The target is a GIY-YIG domain-containing protein from a Puniceicoccaceae bacterium.

Target sequence: MSSYSQSGTWSVYIIRCADSTLYTGISTNVTRRFEEHTSSSPRSAKYLRGRTPLELIYAKEIGTQSEATIEERRIKALTKAQKLNLVAELS

Starting nanobody, numbered sequentially like the target: QVQLQESGGGLVAAGGSLRLSCAASGNISSSIYLGWYRQAPGKERELVASIFSGGTTGYADSVKGRFTISRDNAKNTVYLAMASLKPEDTAVYYCAANNLLGSGSGGGGGVVYYYWGQGTQVTVSS

A model of the two together, with the target as the first chain:
Amino acid sequence: MSSYSQSGTWSVYIIRCADSTLYTGISTNVTRRFEEHTSSSPRSAKYLRGRTPLELIYAKEIGTQSEATIEERRIKALTKAQKLNLVAELS
Amino acid sequence: QVQLQESGGGLVAAGGSLRLSCAASGNISSSIYLGWYRQAPGKERELVASIFSGGTTGYADSVKGRFTISRDNAKNTVYLAMASLKPEDTAVYYCAANNLLGSGSGGGGGVVYYYWGQGTQVTVSS
Repeated sequence: MSSYSQSGTWSVYIIRCADSTLYTGISTNVTRRFEEHTSSSPRSAKYLRGRTPLELIYAKEIGTQSEATIEERRIKALTKAQKLNLVAELS
Repeated sequence: QVQLQESGGGLVAAGGSLRLSCAASGNISSSIYLGWYRQAPGKERELVASIFSGGTTGYADSVKGRFTISRDNAKNTVYLAMASLKPEDTAVYYCAANNLLGSGSGGGGGVVYYYWGQGTQVTVSS
């Protein structure tokens, strides 16, 4: 069963904000989380409020919450250029 | 796969209005969102408006209150109504669809992919 994702599997993602800053997060449902961030939802991240419109530029399935948290921390420590290199690996 | 075709661009006087259309074919309902981007000569492409399948919209501050994005699912078409146009709105306008390819049906991880139209020129004269 090598090719399917479950709601309990965590992904890391990167959003580009209107001011060109990058936001890194984790979620079991990137599509839902991205839409929440774009809307006025109370569940949206505080940092992203007032920085719309948002672009989803990167997503990667990781695994457990602990594993995704480690990857999130690693990505947050990268420079903007390094984060954009992750995006460029998409082709 | 998604194919996008823009139309409705042209020359308009400042203060005028235009409506851009983006006709889509393929599986547009699986897109995370559809959006309008614009690119002026010598500038980077910027997202000006987006609409999600659930109806959530987003706008750049520079166009809020003047531009309205909407969709007609029966026609597989996304629109950008542009009012109170200014010379700084002069650009090539692109329709784009953002998809999350691969991974399971739960909306988890996967590869972020963008489909682009060919663009339509909007020129706002002073």

All structures and binding outcomes here are computed predictions, not measurements.

## Trial 1: T56R

Problem: The starting nanobody is our template. In its CDR2 loop, T56 hydrogen-bonds to target E35 and rests against E35, T38 and S39. Does T56R make the modelled binder stickier?

Solution: No, it is predicted to be less sticky. Arginine forms a salt bridge with target E35 but gives up the hydrogen bond and the T38 contact. Pairing charges apparently cannot replace threonine's compact fit.

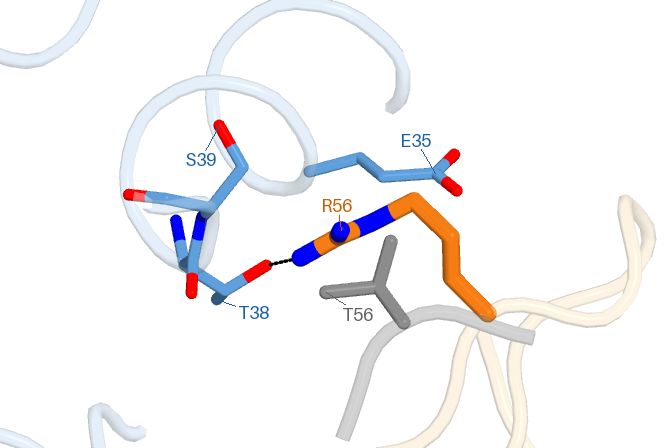
T56R beside target E35, T38 and S39, with the old side chain gray, the new one orange and target residues blue. Only one of the repeated predictions is pictured each time, with dashes for its possible hydrogen bonds; some don't hold up in repeat predictions, and the text doesn't count them.

## Trial 2: F52R and G54K

Problem: Binder F52 lies against F34, E35 and T38 on a target helix, while binder G54 grazes E35. Do F52R and G54K make this a weaker binder in the prediction?

Solution: Yes, predicted binding is far weaker. No reliable bound arrangement emerges. Putting a charge against the nonpolar ring of target F34 may be costly, though neither swap is tested alone.

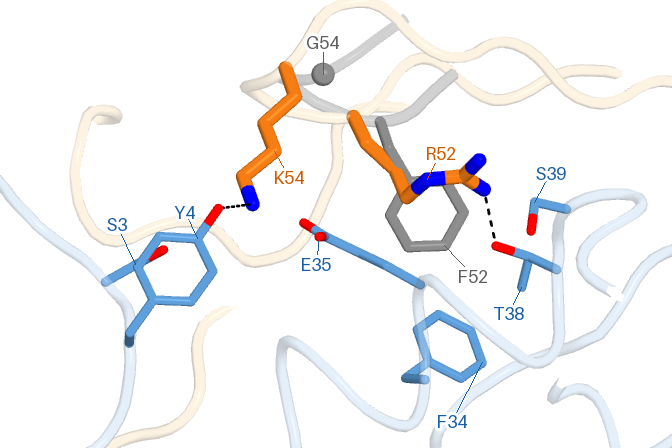
F52R and G54K, with target residues including F34, E35 and T38.

## Trial 3: G104N

Problem: G104, in the binder's CDR3 loop, has no lasting contact with the target. With G104N, is predicted binding tightened or loosened?

Solution: Seemingly neither. Asparagine finds no steady partner either, which probably explains the indifference. The template keeps glycine.

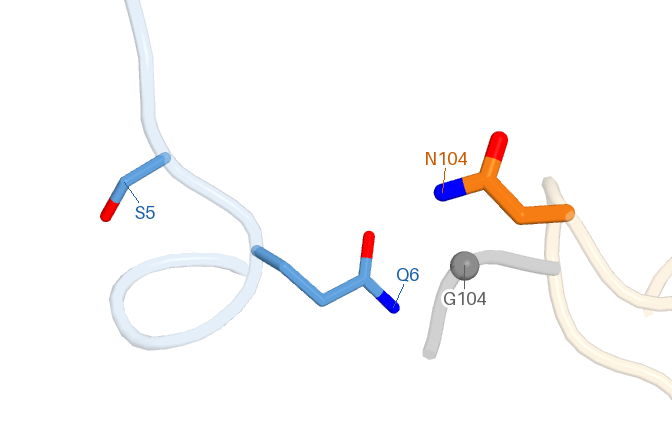
G104N with target S5 and Q6.

## Trial 4: G54L and G110S

Problem: Binder G54 brushes target E35, and binder G110 skims the target strand at A59, K60 and E61. Should we expect the target to be bound less tightly after G54L and G110S?

Solution: Yes, less tightly, according to the model. Both contacts remain glancing, although serine also reaches target L90. Losing glycine's backbone freedom for so little packing may hurt at either site.

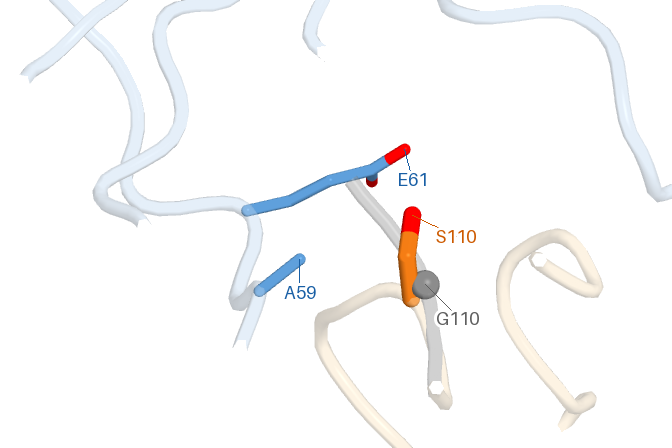
G110S with target A59 and E61.

## Trial 5: V112Y

Problem: Binder V112 nestles against the target strand at L56, I57, Y58 and A59. Does V112Y make the modelled binder stickier?

Solution: No, it is predicted to be far less sticky. The model cannot place it with confidence. Valine's small, branched side chain likely fills a space too tight for a tyrosine ring.

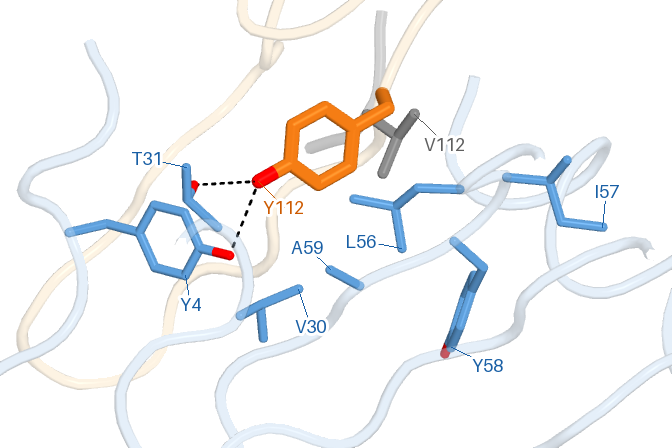
V112Y with target residues including L56, I57, Y58 and A59.

## Trial 6: I32V and G110L

Problem: I32, in the binder's CDR1 loop, leans on target T31 and F34, while binder G110 only skims target A59, K60 and E61. Do I32V and G110L weaken predicted binding?

Solution: No, the prediction is a stronger binder, and both swaps enter the template. V32 keeps the helix contacts and adds target L56, while L110 settles against target A59. Better hydrophobic fit is plausible at both sites, so neither earns sole credit.

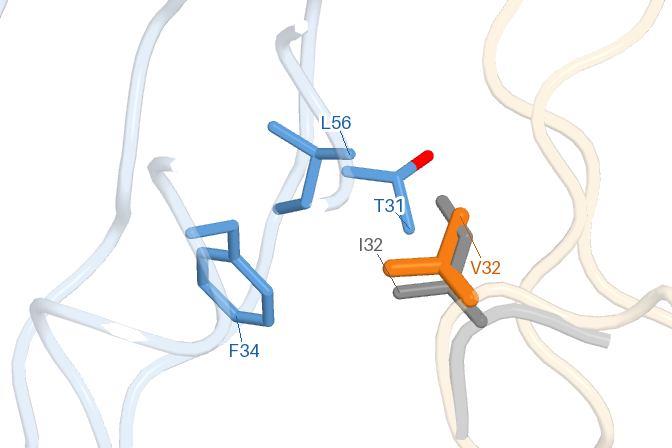
I32V with target T31, F34 and L56.

## Trial 7: T57V and L100I

Problem: Binder T57 lightly touches target T38, and binder L100 presses on target V30. With T57V and L100I, is predicted binding tightened or loosened?

Solution: Loosened, by the look of the model. V57 stays peripheral and I100 adds target L56. Elsewhere, however, binder N98 loses its hydrogen bond to the L56 backbone, and binder V111 loses its packing against target L90. Isoleucine branches nearer the backbone and may shift CDR3, though T57V could contribute.

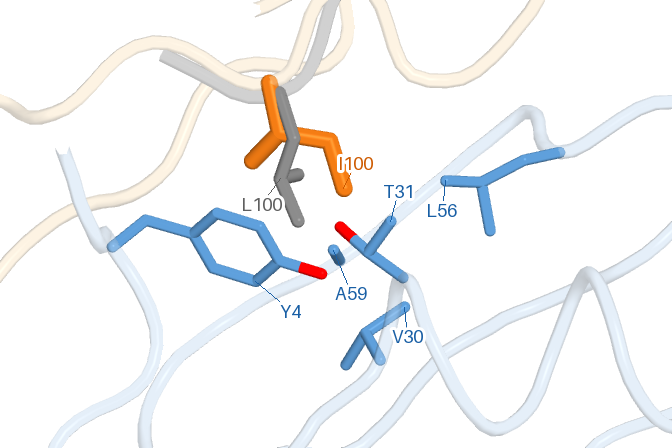
L100I with target residues including V30, L56 and A59.

## Trial 8: S50D

Problem: Binder S50 just reaches target T38. Should we expect the target to be bound less tightly after S50D?

Solution: Yes, far less tightly in the prediction, which yields no dependable complex. The faint original contact does not explain so large a loss. Perhaps aspartate's charge becomes buried without a partner.

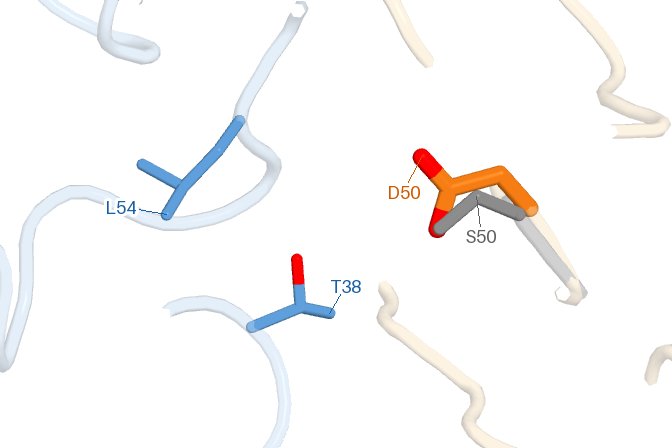
S50D laid onto the template's pose, with target T38 and L54.

## Trial 9: G102Y

Problem: Binder G102 has no consistent partner on the target. Does G102Y make the modelled binder stickier?

Solution: No, it is predicted to be about equally sticky, so glycine stays. Tyrosine lies against target E61 and hydrogen-bonds to it, but the cost of ordering a flexible loop may cancel that gain.

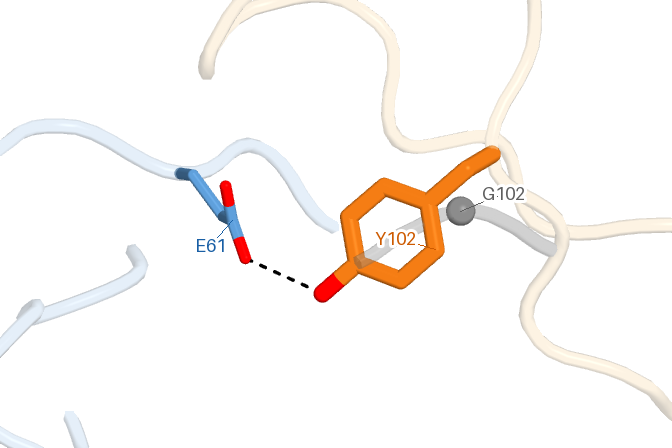
G102Y with target E61.

## Trial 10: S105R and G109F

Problem: Binder S105 makes no stable target contact, and binder G109 grazes target E61. Do S105R and G109F weaken predicted binding?

Solution: Yes, the computed binding is weaker. Arginine finds no partner, and phenylalanine still only grazes E61. The binder also loses N98's hydrogen bond to target L56 and V111's packing on target L90, suggesting that one or both swaps disturb CDR3.

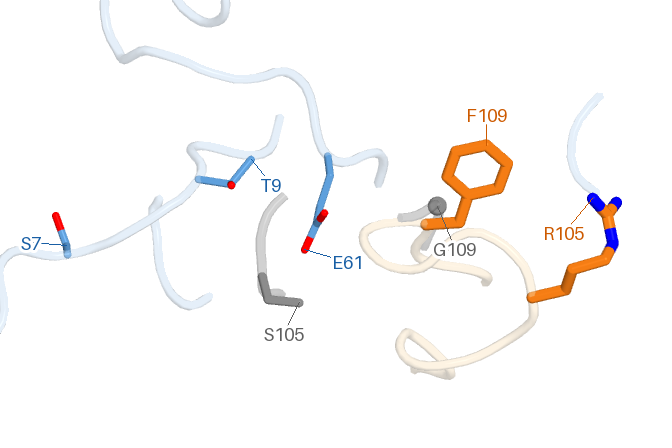
G109F and S105R with target S7, T9 and E61.

## Trial 11: L110V and V112Y

Problem: Binder L110 rests on target A59, and binder V112 spans target L56 through A59. With L110V and V112Y, is predicted binding tightened or loosened?

Solution: Greatly loosened, the model suggests, with no trustworthy placement of the binder. V112Y alone does similar damage in trial 5, so tyrosine is the likely cause, and trimming residue 110 offers no rescue.

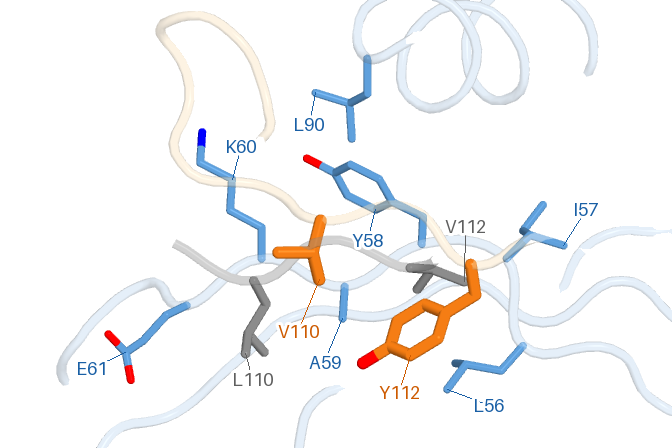
V112Y and L110V with target L56 through E61 and L90.

## Trial 12: Y33R and S105R

Problem: Binder Y33 lies against target F34, while binder S105 has no regular contact. Should we expect the target to be bound less tightly after Y33R and S105R?

Solution: Yes, predicted binding is far less tight, and the bound arrangement becomes uncertain. Replacing F34's aromatic partner with a charge is the likelier cause, but S105R is never tested alone.

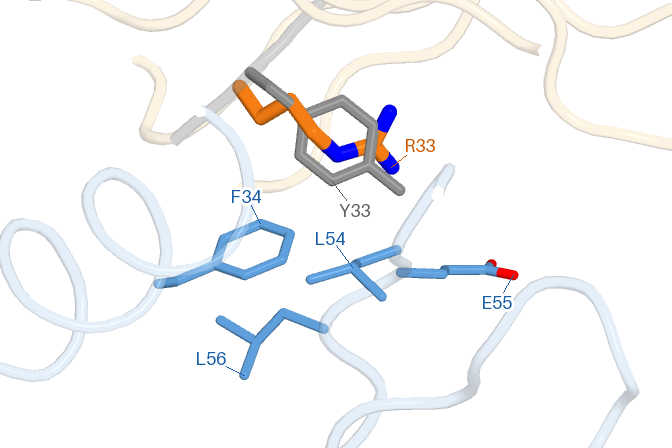
Y33R with target F34, L54, E55 and L56.

## Trial 13: V32L

Problem: Binder V32 touches target T31, F34 and L56. Does V32L make the modelled binder stickier?

Solution: No, it is expected to be less sticky. Leucine keeps T31 and F34 but loses L56, and binder V111 no longer packs against target L90. The shorter valine seems to fit better between helix and strand.

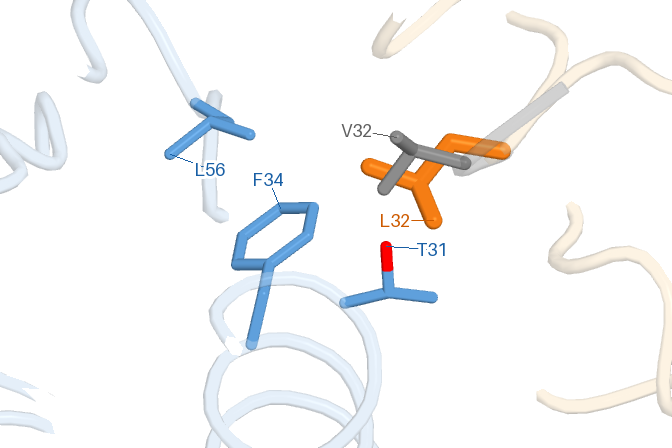
V32L with target T31, F34 and L56.

## Trial 14: Y59I

Problem: Binder Y59 brushes T52 and P53 in a target loop. Does Y59I weaken predicted binding?

Solution: No, computed binding is essentially unchanged. Isoleucine makes the same light contacts, so the ring probably contributes little. The template retains tyrosine.

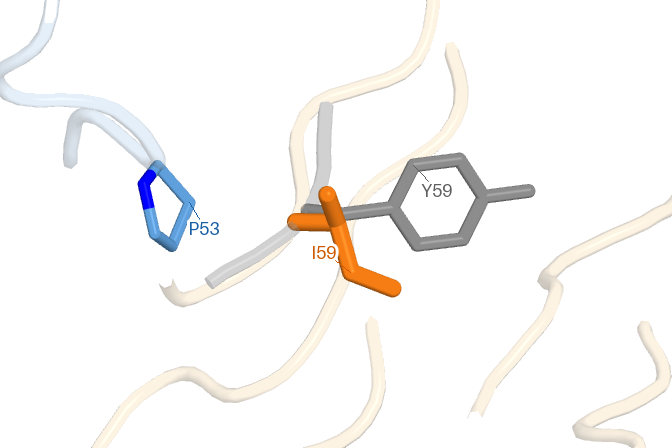
Y59I with target P53.

## Trial 15: T56F and G104P

Problem: Binder T56 hydrogen-bonds to target E35 and also touches T38 and S39, while binder G104 lacks a steady partner. With T56F and G104P, is predicted binding tightened or loosened?

Solution: Much loosened, judging by the model, which finds no convincing complex. Phenylalanine adds bulk and removes a hydrogen-bonding hydroxyl, a plausible cause given T56R. Proline might also distort CDR3.

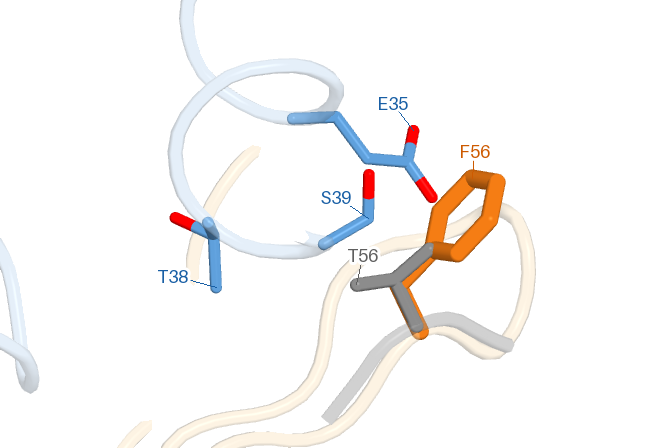
T56F laid onto the template's pose, with target E35, T38 and S39.

## Trial 16: F52L

Problem: Binder F52 sits against target F34, E35 and T38. Should we expect the target to be bound less tightly after F52L?

Solution: No, more tightly in the prediction, and F52L joins the template. Leucine keeps the same partners. Binder G54 gains a backbone hydrogen bond to target E35, while binder T56 stops packing against that glutamate. A smaller side chain that is still hydrophobic may let CDR2 settle better on the helix.

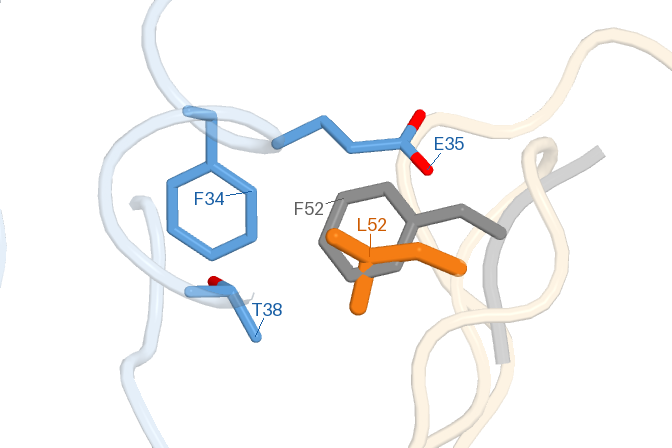
F52L with target F34, E35 and T38.

## Trial 17: N98V

Problem: Binder N98 hydrogen-bonds to the backbone of target L56. Does N98V make the modelled binder stickier?

Solution: Yes, it is predicted to be stickier, and the swap is kept. Valine loses the hydrogen bond and only brushes L56, so the contacts do not explain the gain. A nonpolar side chain may be easier to bury here.

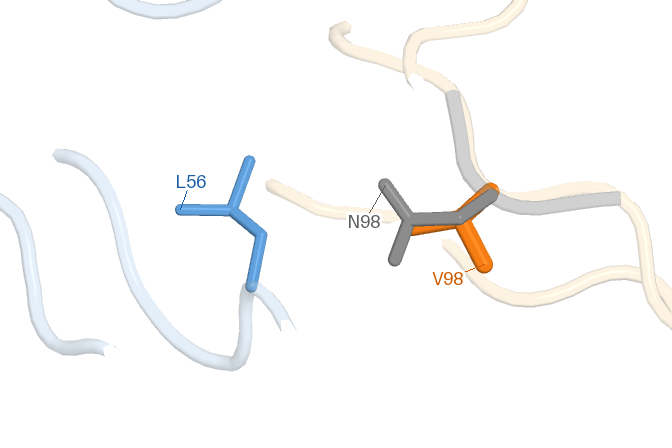
N98V with target L56.

## What the target wants

The best design carries I32V, F52L, N98V and G110L. It is predicted to bind far better than the starting nanobody, with a confidently modelled interface.

Final sequence: QVQLQESGGGLVAAGGSLRLSCAASGNISSSVYLGWYRQAPGKERELVASILSGGTTGYADSVKGRFTISRDNAKNTVYLAMASLKPEDTAVYYCAAVNLLGSGSGGGGLVVYYYWGQGTQVTVSS

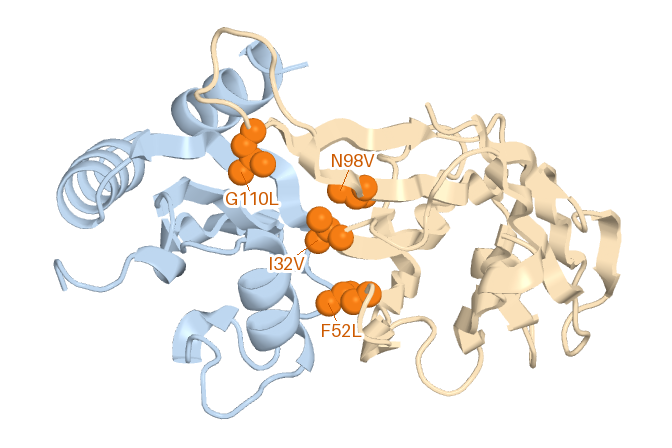
The final complex, with the target pale blue, the binder pale orange and the side chains changed from the start as orange spheres.

Along the target helix, the predictions favor nonpolar packing around F34, supplied by the binder's compact V32 and L52 and aromatic Y33. Target E35 takes hydrogen bonds from the binder's small, polar T56 and the backbone of G54.

Along the target strand, they favor aliphatic binder residues: a small V112 against L56 through A59, L110 against A59 and E61, L100 bridging L56 and the helix's V30, and valine at position 98. Binder Y114 hydrogen-bonds to the target's L56 backbone, while framework residues Y37 and L47 meet target E55, though none of these three is varied.

The predictions argue against bulky side chains at binder positions 56 and 112, leucine at 32 and aspartate at 50. Paired swaps also cast doubt on arginine at 33 or 52 and on replacing G54. Overall, they favor a close fit over added bulk or charge, and an extra hydrogen bond or salt bridge is no guarantee of improvement.